A small protein whose surface mixes exposed aromatic rings with charged, glycine-rich loops poses a double problem: a binder must cover the rings with nonpolar groups while replacing the hydrogen bonds that the loops make with water. The target here is such a protein, the cold shock-like protein CspA from Pseudomonadota, and the binder is an antibody Fv. Every structure is a computed model, and every verdict on binding is a prediction drawn from it rather than a measurement.

Target sequence: MPTGTVKWFNDAKGFGFIQPDGGGPDAFAHFSAIEGEGFKSLKEGARVSFELNNGAKGLMATHILAERSAALPAQAAQDSPGPVT

Starting design: VH: EVQLQESGPSLVKPSQTLSLTCSVTGDSITRLDRSWIRKFPGNKLEYMGYIDTSGSTYYHPSLKSRISITRDTSKNQYYLQLNSVTTEDTATYYCARGKGDYWGQGTSVTVSS VL: DIVLTQSPATLSVTPGDSVSLSCRASQSVIFILHWYQQKSHESPRLLIKYADIRESGIPSRFSGSGSGTDFTLSINSVETEDFGMYFCQQLWSLPFTFGGGTKLEIK

Predicted structure:
């Protein structure tokens, strides 16, 4: 699984770049390819895992997941289905 | 092998609530964002919204007052509720992985008196 | 909202023909545009992502091109299993929107 560090991300425009580990070209990261909790954004310097796709426009990152290191999300507050019947 | 299967009623009366279930096998619903998309008669597609890996949601602005997407992680299912339906909500409803990289088979819903 | 206009609405061809389907955006989506195929009685299938990247398992006769507002899906030598609906989708900005589709049918 490729990993890297977020080089920069512009919240207003919804895109940025990830620097893959081991060097090579930066990978384009758009908010629509970000998975995970909260507002779809990346912080400069964040550690991420992703898939790399090579296209005519260069490297594209997909299924971007920020490293989960500090705390696990609590399930109880948000994981309730409404009445199904 | 990943599978997504929609289920729910095929006929709903106007003003009622449409409730659909997406059952997911072969993958955890908390690994990726999960979407609902519908196709109207005449082949118009509308991206309705998603539930993210933490259970937070995004909804299409035109639906925001009457849509709810929820989940039950213990059953590996997520749900669509659409309140106060009209005949304009007649469509085939799809659940989808991520923002649309894999789709369920769809379930046809008619809203009629 | 970004409007995607697909043309033509219907394209009638004989198997073996090569075709191009157009998707035009009301404002630039840079290259954040995907193509889907939906055959009769089937669910949509992702064909091309980011304008020109073929999804895994998609035959090489399918290709995509374009950037900005003008995008093309090309099918080189149409096969009988290719008949059906084709949709473009932009994911550049919310709400994500789809084109109205092109029906590819046998002449």
């Amino acid at each position: 699984m490729p990993t890297g560090t977020v080089k920069w991300f512009n919240d207003a425009k919804g895109f940025g770049f990830i620097q893959p580990d081991g060097g090579g070209p930066d990978a384009f990261a758009h908010f629509s390819a970000i998975e995970g909790e909260g507002f779809k954004s990346l912080k400069e310097g964040a550690r991420v895992s992703f898939e790399l796709n090579n296209g005519a426009k260069g490297l594209m990152a997909t299924h971007i997941l920020a490293e989960r290191s500090a705390a696990l999300p609590a399930q109880a507050a948000q994981d309730s289905p409404g009445p199904v019947t | 092998e990943v599978q997504l299967q929609e289920s729910g009623p095929s006929l709903v009366k106007p003003s009622q609530t449409l409730s659909l279930t997406c059952s997911v096998t072969g993958d955890s619903i908390t690994r990726l964002d999960r979407s609902w998309i519908r196709k109207f008669p005449g082949n118009k597609l509308e991206y309705m919204g998603y539930i993210d890996t933490s259970g937070s949601t995004y909804y299409h602005p035109s639906l925001k007052s009457r849509i709810s997407i929820t989940r039950d992680t213990s059953k590996n299912q997520y749900y669509l509720q659409l309140n106060s339906v009209t005949t304009e909500d007649t469509a085939t409803y799809y659940c989808a992985r991520g923002k649309g990289d894999y789709w369920g088979q769809g379930t046809s819903v008619t809203v009629s008196s | 909202d970004i409007v995607l206009t697909q043309s033509p609405a219907t394209l009638s061809v004989t198997p073996g023909d090569s075709v191009s389907l157009s998707c035009r955006a009301s404002q630039s989506v840079i290259f954040i545009l995907h193509w889907y195929q939906q055959k009769s009685h089937e669910s949509p299938r992702l064909l091309i992502k980011y304008a020109d990247i073929r999804e895994s398992g998609i035959p090489s006769r399918f290709s995509g091109s374009g950037s900005g507002t003008d995008f093309t899906l090309s099918i080189n030598s149409v096969e009988t299993e290719d008949f059906g609906m084709y949709f473009c989708q932009q994911l550049w900005s919310l709400p994500f929107t789809f084109g109205g589709g092109t029906k590819l049918e046998i002449k």

Residues are numbered sequentially along each chain, not by an antibody convention. Initially, the heavy chain meets the target's loop from I34 to K40, along with H63. The light chain covers target F28, H30 and F31 and the stretch from N53 to T62. Each design is made from the current lead and compared with it.

Heavy-chain G98S is predicted to improve binding by a large margin. The glycine, in CDR-H3, only grazes target E35, whereas serine forms a hydrogen bond with it. A small hydroxyl plausibly gives this carboxylate a partner without crowding it. The design becomes the current lead.

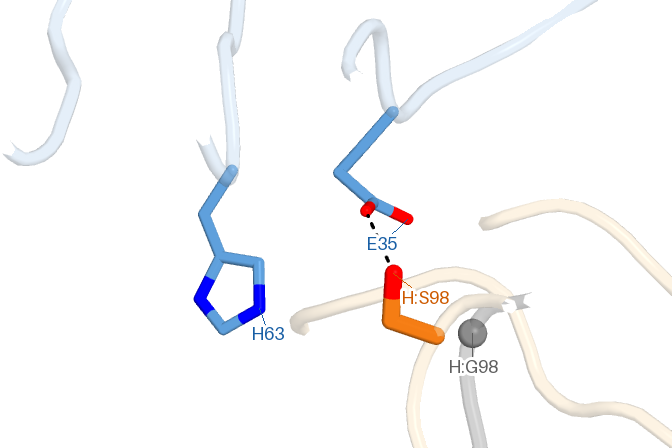
Heavy-chain G98S beside target E35 and H63, with the old side chain in gray, the new one in orange and target residues in blue. In every panel, a dashed line is a polar contact in that particular model; the text counts only contacts that most of the models share.

With heavy-chain L32V+D33N in place, the binder is predicted to fall far short of the current lead. In CDR-H1, L32 rests against target E35 and H63, while D33 makes hydrogen bonds involving the backbone with E35 and G36, and a salt bridge with K40. The variant has no reliable modelled pose. Either the shorter side chain or the lost charge could be responsible, and both mutations are dropped.

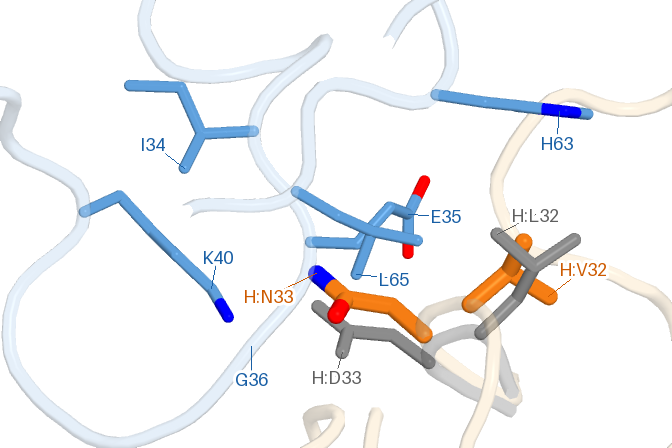
Heavy-chain L32V+D33N, overlaid on the earlier design's pose, near target E35, G36, K40 and H63.

For heavy-chain D33Y, predicted affinity is greatly diminished, and the model cannot place the binder with confidence. Tyrosine removes a charge lying close to the like charge of target E35, but also forfeits the salt bridge to K40 and adds bulk. That salt bridge, which asparagine cannot make either, may outweigh the repulsion. The aspartate stays.

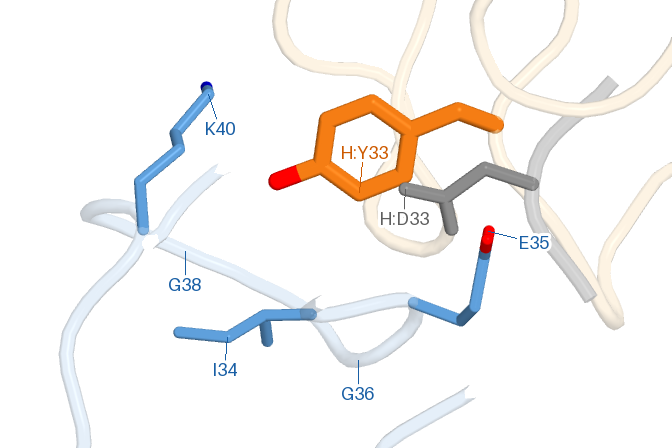
Heavy-chain D33Y near target E35, G36 and K40.

In the light-chain W92Y+S93G variant, computed recognition of the target improves over the current lead. Tyrosine keeps this CDR-L3 position's backbone hydrogen bond to target H30 but gives up the tryptophan's contacts with F15 and the surface of H30. Serine brushes target F31, and glycine also brushes P83 and T85 in the C-terminal tail. Smaller residues may make room for that tail, although neither mutation can be credited alone. Both are carried forward.

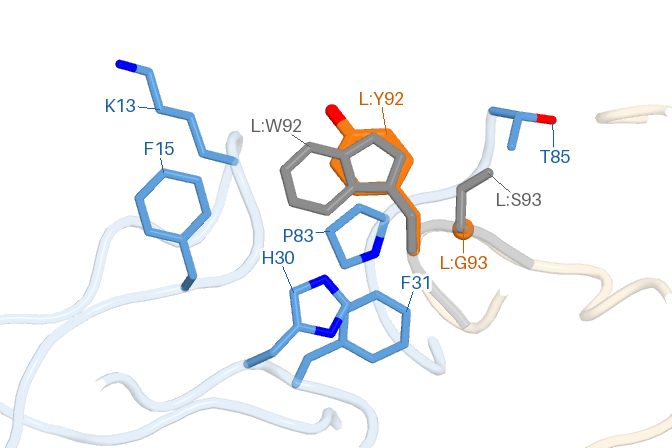
Light-chain W92Y+S93G with target F15, H30, F31, P83 and T85.

Heavy-chain K99W is expected to impair binding severely. Although near the like charge of target K40, this CDR-H3 lysine donates a hydrogen bond to the backbone of I34 and forms a salt bridge with E35. A rigid, neutral indole is a poor substitute for a flexible amine, which may explain why no dependable pose emerges. The lysine is kept.

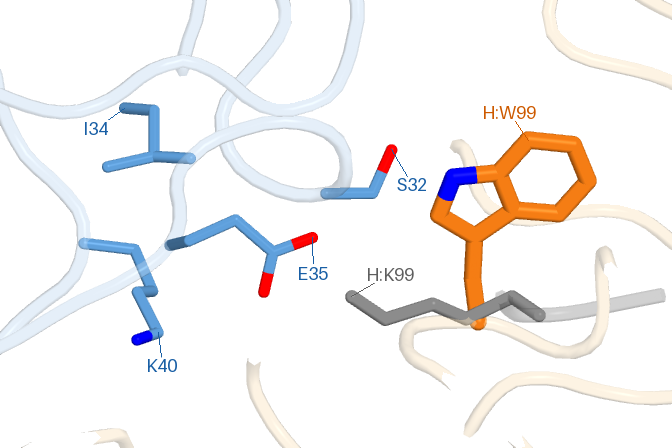
Heavy-chain K99W among target S32, I34, E35 and K40.

With light-chain F31Y in place, the binder is expected to underperform the current lead substantially. Both rings, in CDR-L1, lie against target F28, K57 and M60. Elsewhere, light-chain G66 loses its backbone hydrogen bond to target K57, and light-chain L91 loses its packing with target S32. The added hydroxyl may shift how the light chain sits, and it is not adopted.

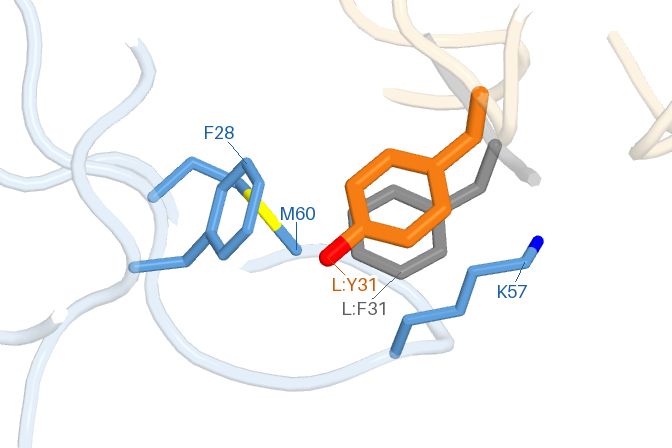
Light-chain F31Y against target F28, K57 and M60.

Light-chain L91M leaves predicted affinity far below that of the current lead. This CDR-L3 leucine nestles against target S32 and hydrogen-bonds to it through the backbone, while the methionine variant yields no trustworthy pose. Since both residues are hydrophobic, the branched shape of leucine may be what matters. It is retained.

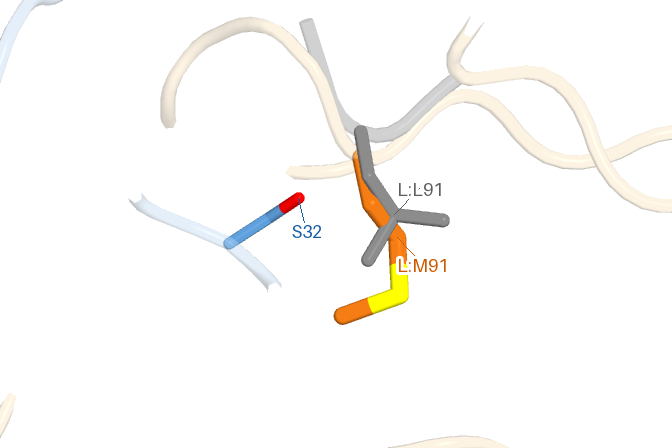
Light-chain L91M, overlaid on the earlier design's pose, beside target S32.

In the heavy-chain D101T variant, modelled recognition is poorer than in the current lead. The CDR-H3 aspartate hydrogen-bonds to target H63, whereas threonine touches the histidine without that bond. A carboxylate seems the better partner for the imidazole, and the lead is unchanged.

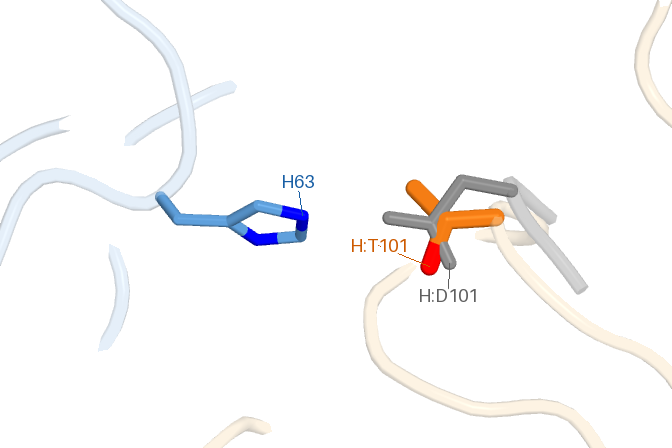
Heavy-chain D101T beside target H63.

Light-chain F31L is predicted to weaken binding sharply. Leucine still meets target K57 but no longer reaches F28 or M60. Target K57 also loses its salt bridge with light-chain D52 and its hydrogen bond with light-chain G66, and light-chain L91 no longer lies snugly against target S32. Taken with the tyrosine result, this suggests that the site needs the full ring without a polar tip. Phenylalanine remains.

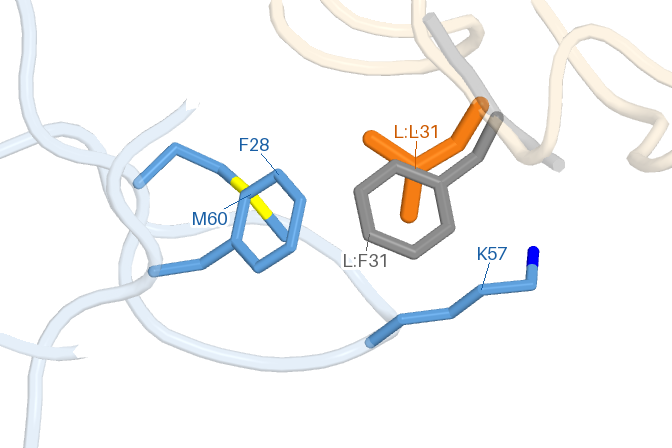
Light-chain F31L with target F28, K57 and M60.

With heavy-chain T53I+light-chain L94R in place, the binder is predicted to trail the current lead. In CDR-H2, isoleucine contacts target G36 just as threonine does. In CDR-L3, L94 touches target F31, P81 and V84 and pairs backbone to backbone with P83 and T85, but arginine keeps only the F31 contact. The salt bridge from heavy-chain K99 to target E35 also disappears, as does the contact of light-chain F96 with target S32. Release of the tail is a plausible cause, though the mutations are not separated. Neither is kept.

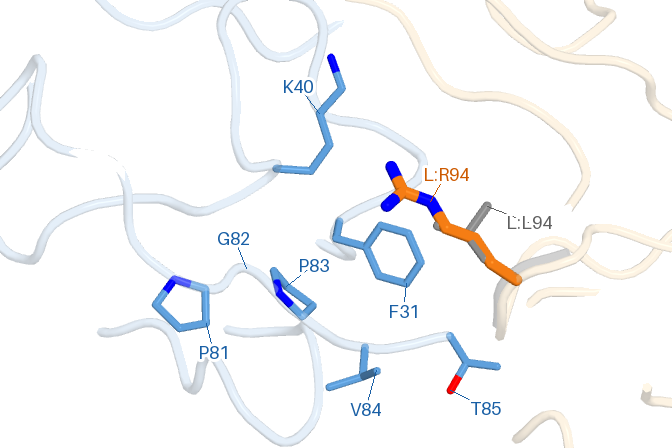
Light-chain L94R with target F31, P81, P83, V84 and T85.

For light-chain I32D, computed affinity drops steeply, and no convincing pose is found. The CDR-L1 isoleucine covers target F28 and H30. Burying a carboxylate against these rings would probably cost more in lost hydration than it returns, and the mutation is discarded.

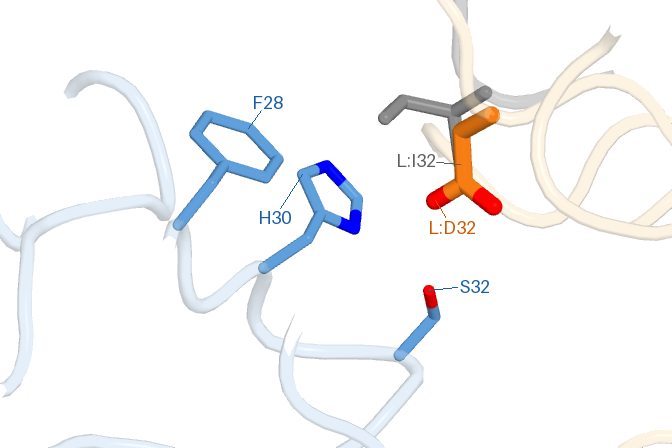
Light-chain I32D, overlaid on the earlier design's pose, near target F28, H30 and S32.

In the light-chain K49L+L91T variant, predicted recognition is much poorer than in the current lead. Framework K49 touches and hydrogen-bonds to target N53, a bond that a leucine side chain cannot make, and threonine is smaller and more polar than the leucine facing target S32. The pose becomes uncertain. Position 91 has already appeared sensitive, but the blame cannot be divided, and both mutations are set aside.

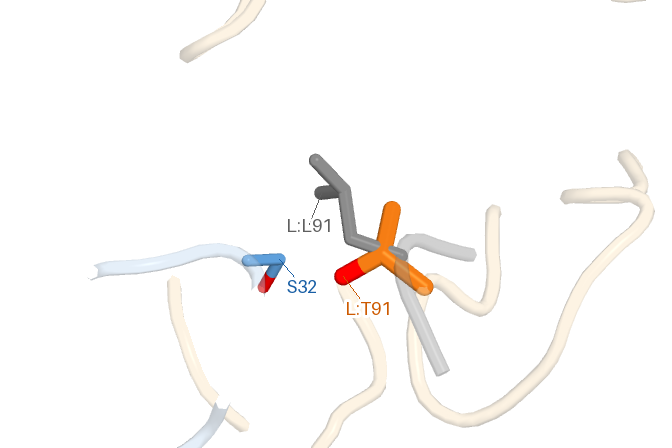
Light-chain L91T beside target S32.

Heavy-chain D52Y is expected to do major damage to binding. The CDR-H2 aspartate sits against target G36 and E37 and hydrogen-bonds to the backbone of G38. With tyrosine the binder finds no secure placement, perhaps because a large ring cannot approach the loop's backbone in the same way. The lead stands.

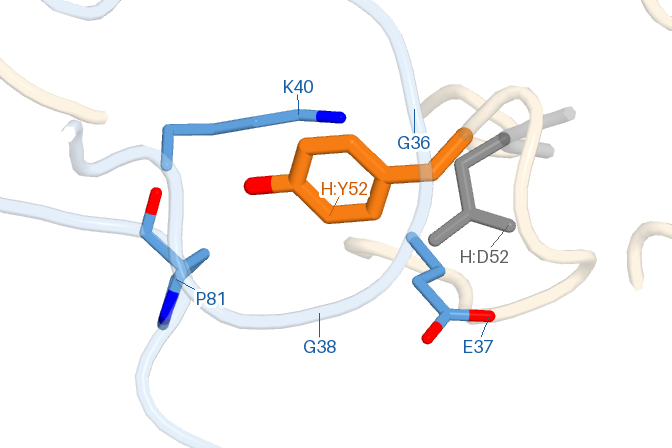
Heavy-chain D52Y, overlaid on the earlier design's pose, near target G36, E37, G38 and K40.

With heavy-chain S54G in place, the binder is predicted to outperform the current lead. This CDR-H2 serine lies against target E37, which glycine scarcely reaches. The contacts do not explain the gain, though glycine may let the loop turn more easily. The design becomes the current lead.

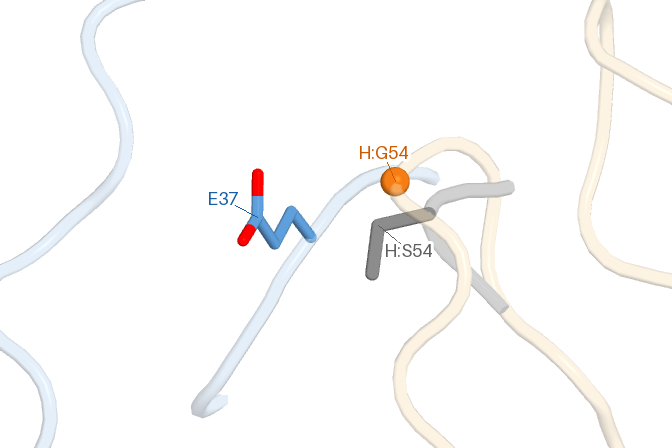
Heavy-chain S54G beside target E37.

For light-chain F31Y on this new background, predicted affinity is diminished. The ring again keeps its contacts with target F28, K57 and M60. Light-chain L94 gains a backbone hydrogen bond to target T85, while light-chain Y92 loses contact with that residue. The penalty is milder than before, and these distant changes do not clearly account for it. The mutation is not retained.

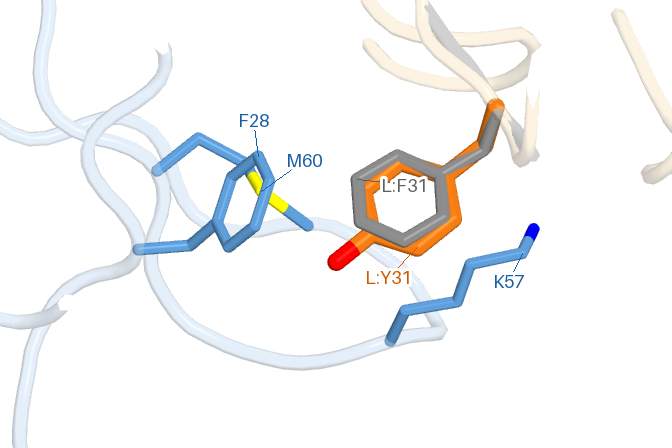
Light-chain F31Y with target F28, K57 and M60.

The best design overall combines heavy-chain S54G+G98S with light-chain W92Y+S93G. It is predicted to bind far better than the starting design, and its interface is modelled with confidence.

Final design: VH: EVQLQESGPSLVKPSQTLSLTCSVTGDSITRLDRSWIRKFPGNKLEYMGYIDTGGSTYYHPSLKSRISITRDTSKNQYYLQLNSVTTEDTATYYCARSKGDYWGQGTSVTVSS VL: DIVLTQSPATLSVTPGDSVSLSCRASQSVIFILHWYQQKSHESPRLLIKYADIRESGIPSRFSGSGSGTDFTLSINSVETEDFGMYFCQQLYGLPFTFGGGTKLEIK

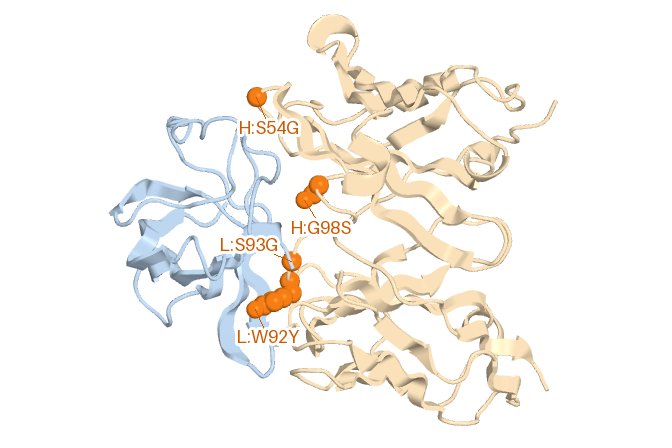
The whole final complex, with the target in pale blue, the binder in pale orange and side chains that differ from the start as orange spheres.

Against this target, the predictions favor precise polar partners on the heavy chain. These are a small hydroxyl at position 98 and a lysine at 99 for target E35, and aspartates at 33, 52 and 101 for target K40, the G38 backbone and H63, respectively. Glycine is preferred to serine at heavy-chain 54.

On the light chain, they favor closely fitted nonpolar side chains: phenylalanine at 31 against target F28, K57 and M60, isoleucine at 32 over target F28 and H30, and leucine at 91 against target S32. Light-chain Y92 with G93, and probably L94, suit the target's tail, although the evidence there comes from paired mutations. The predictions argue against bulky aromatics at heavy-chain 33, 52 and 99, a negative charge at light-chain 32, and even the seemingly conservative substitutions tried at light-chain 31 and 91.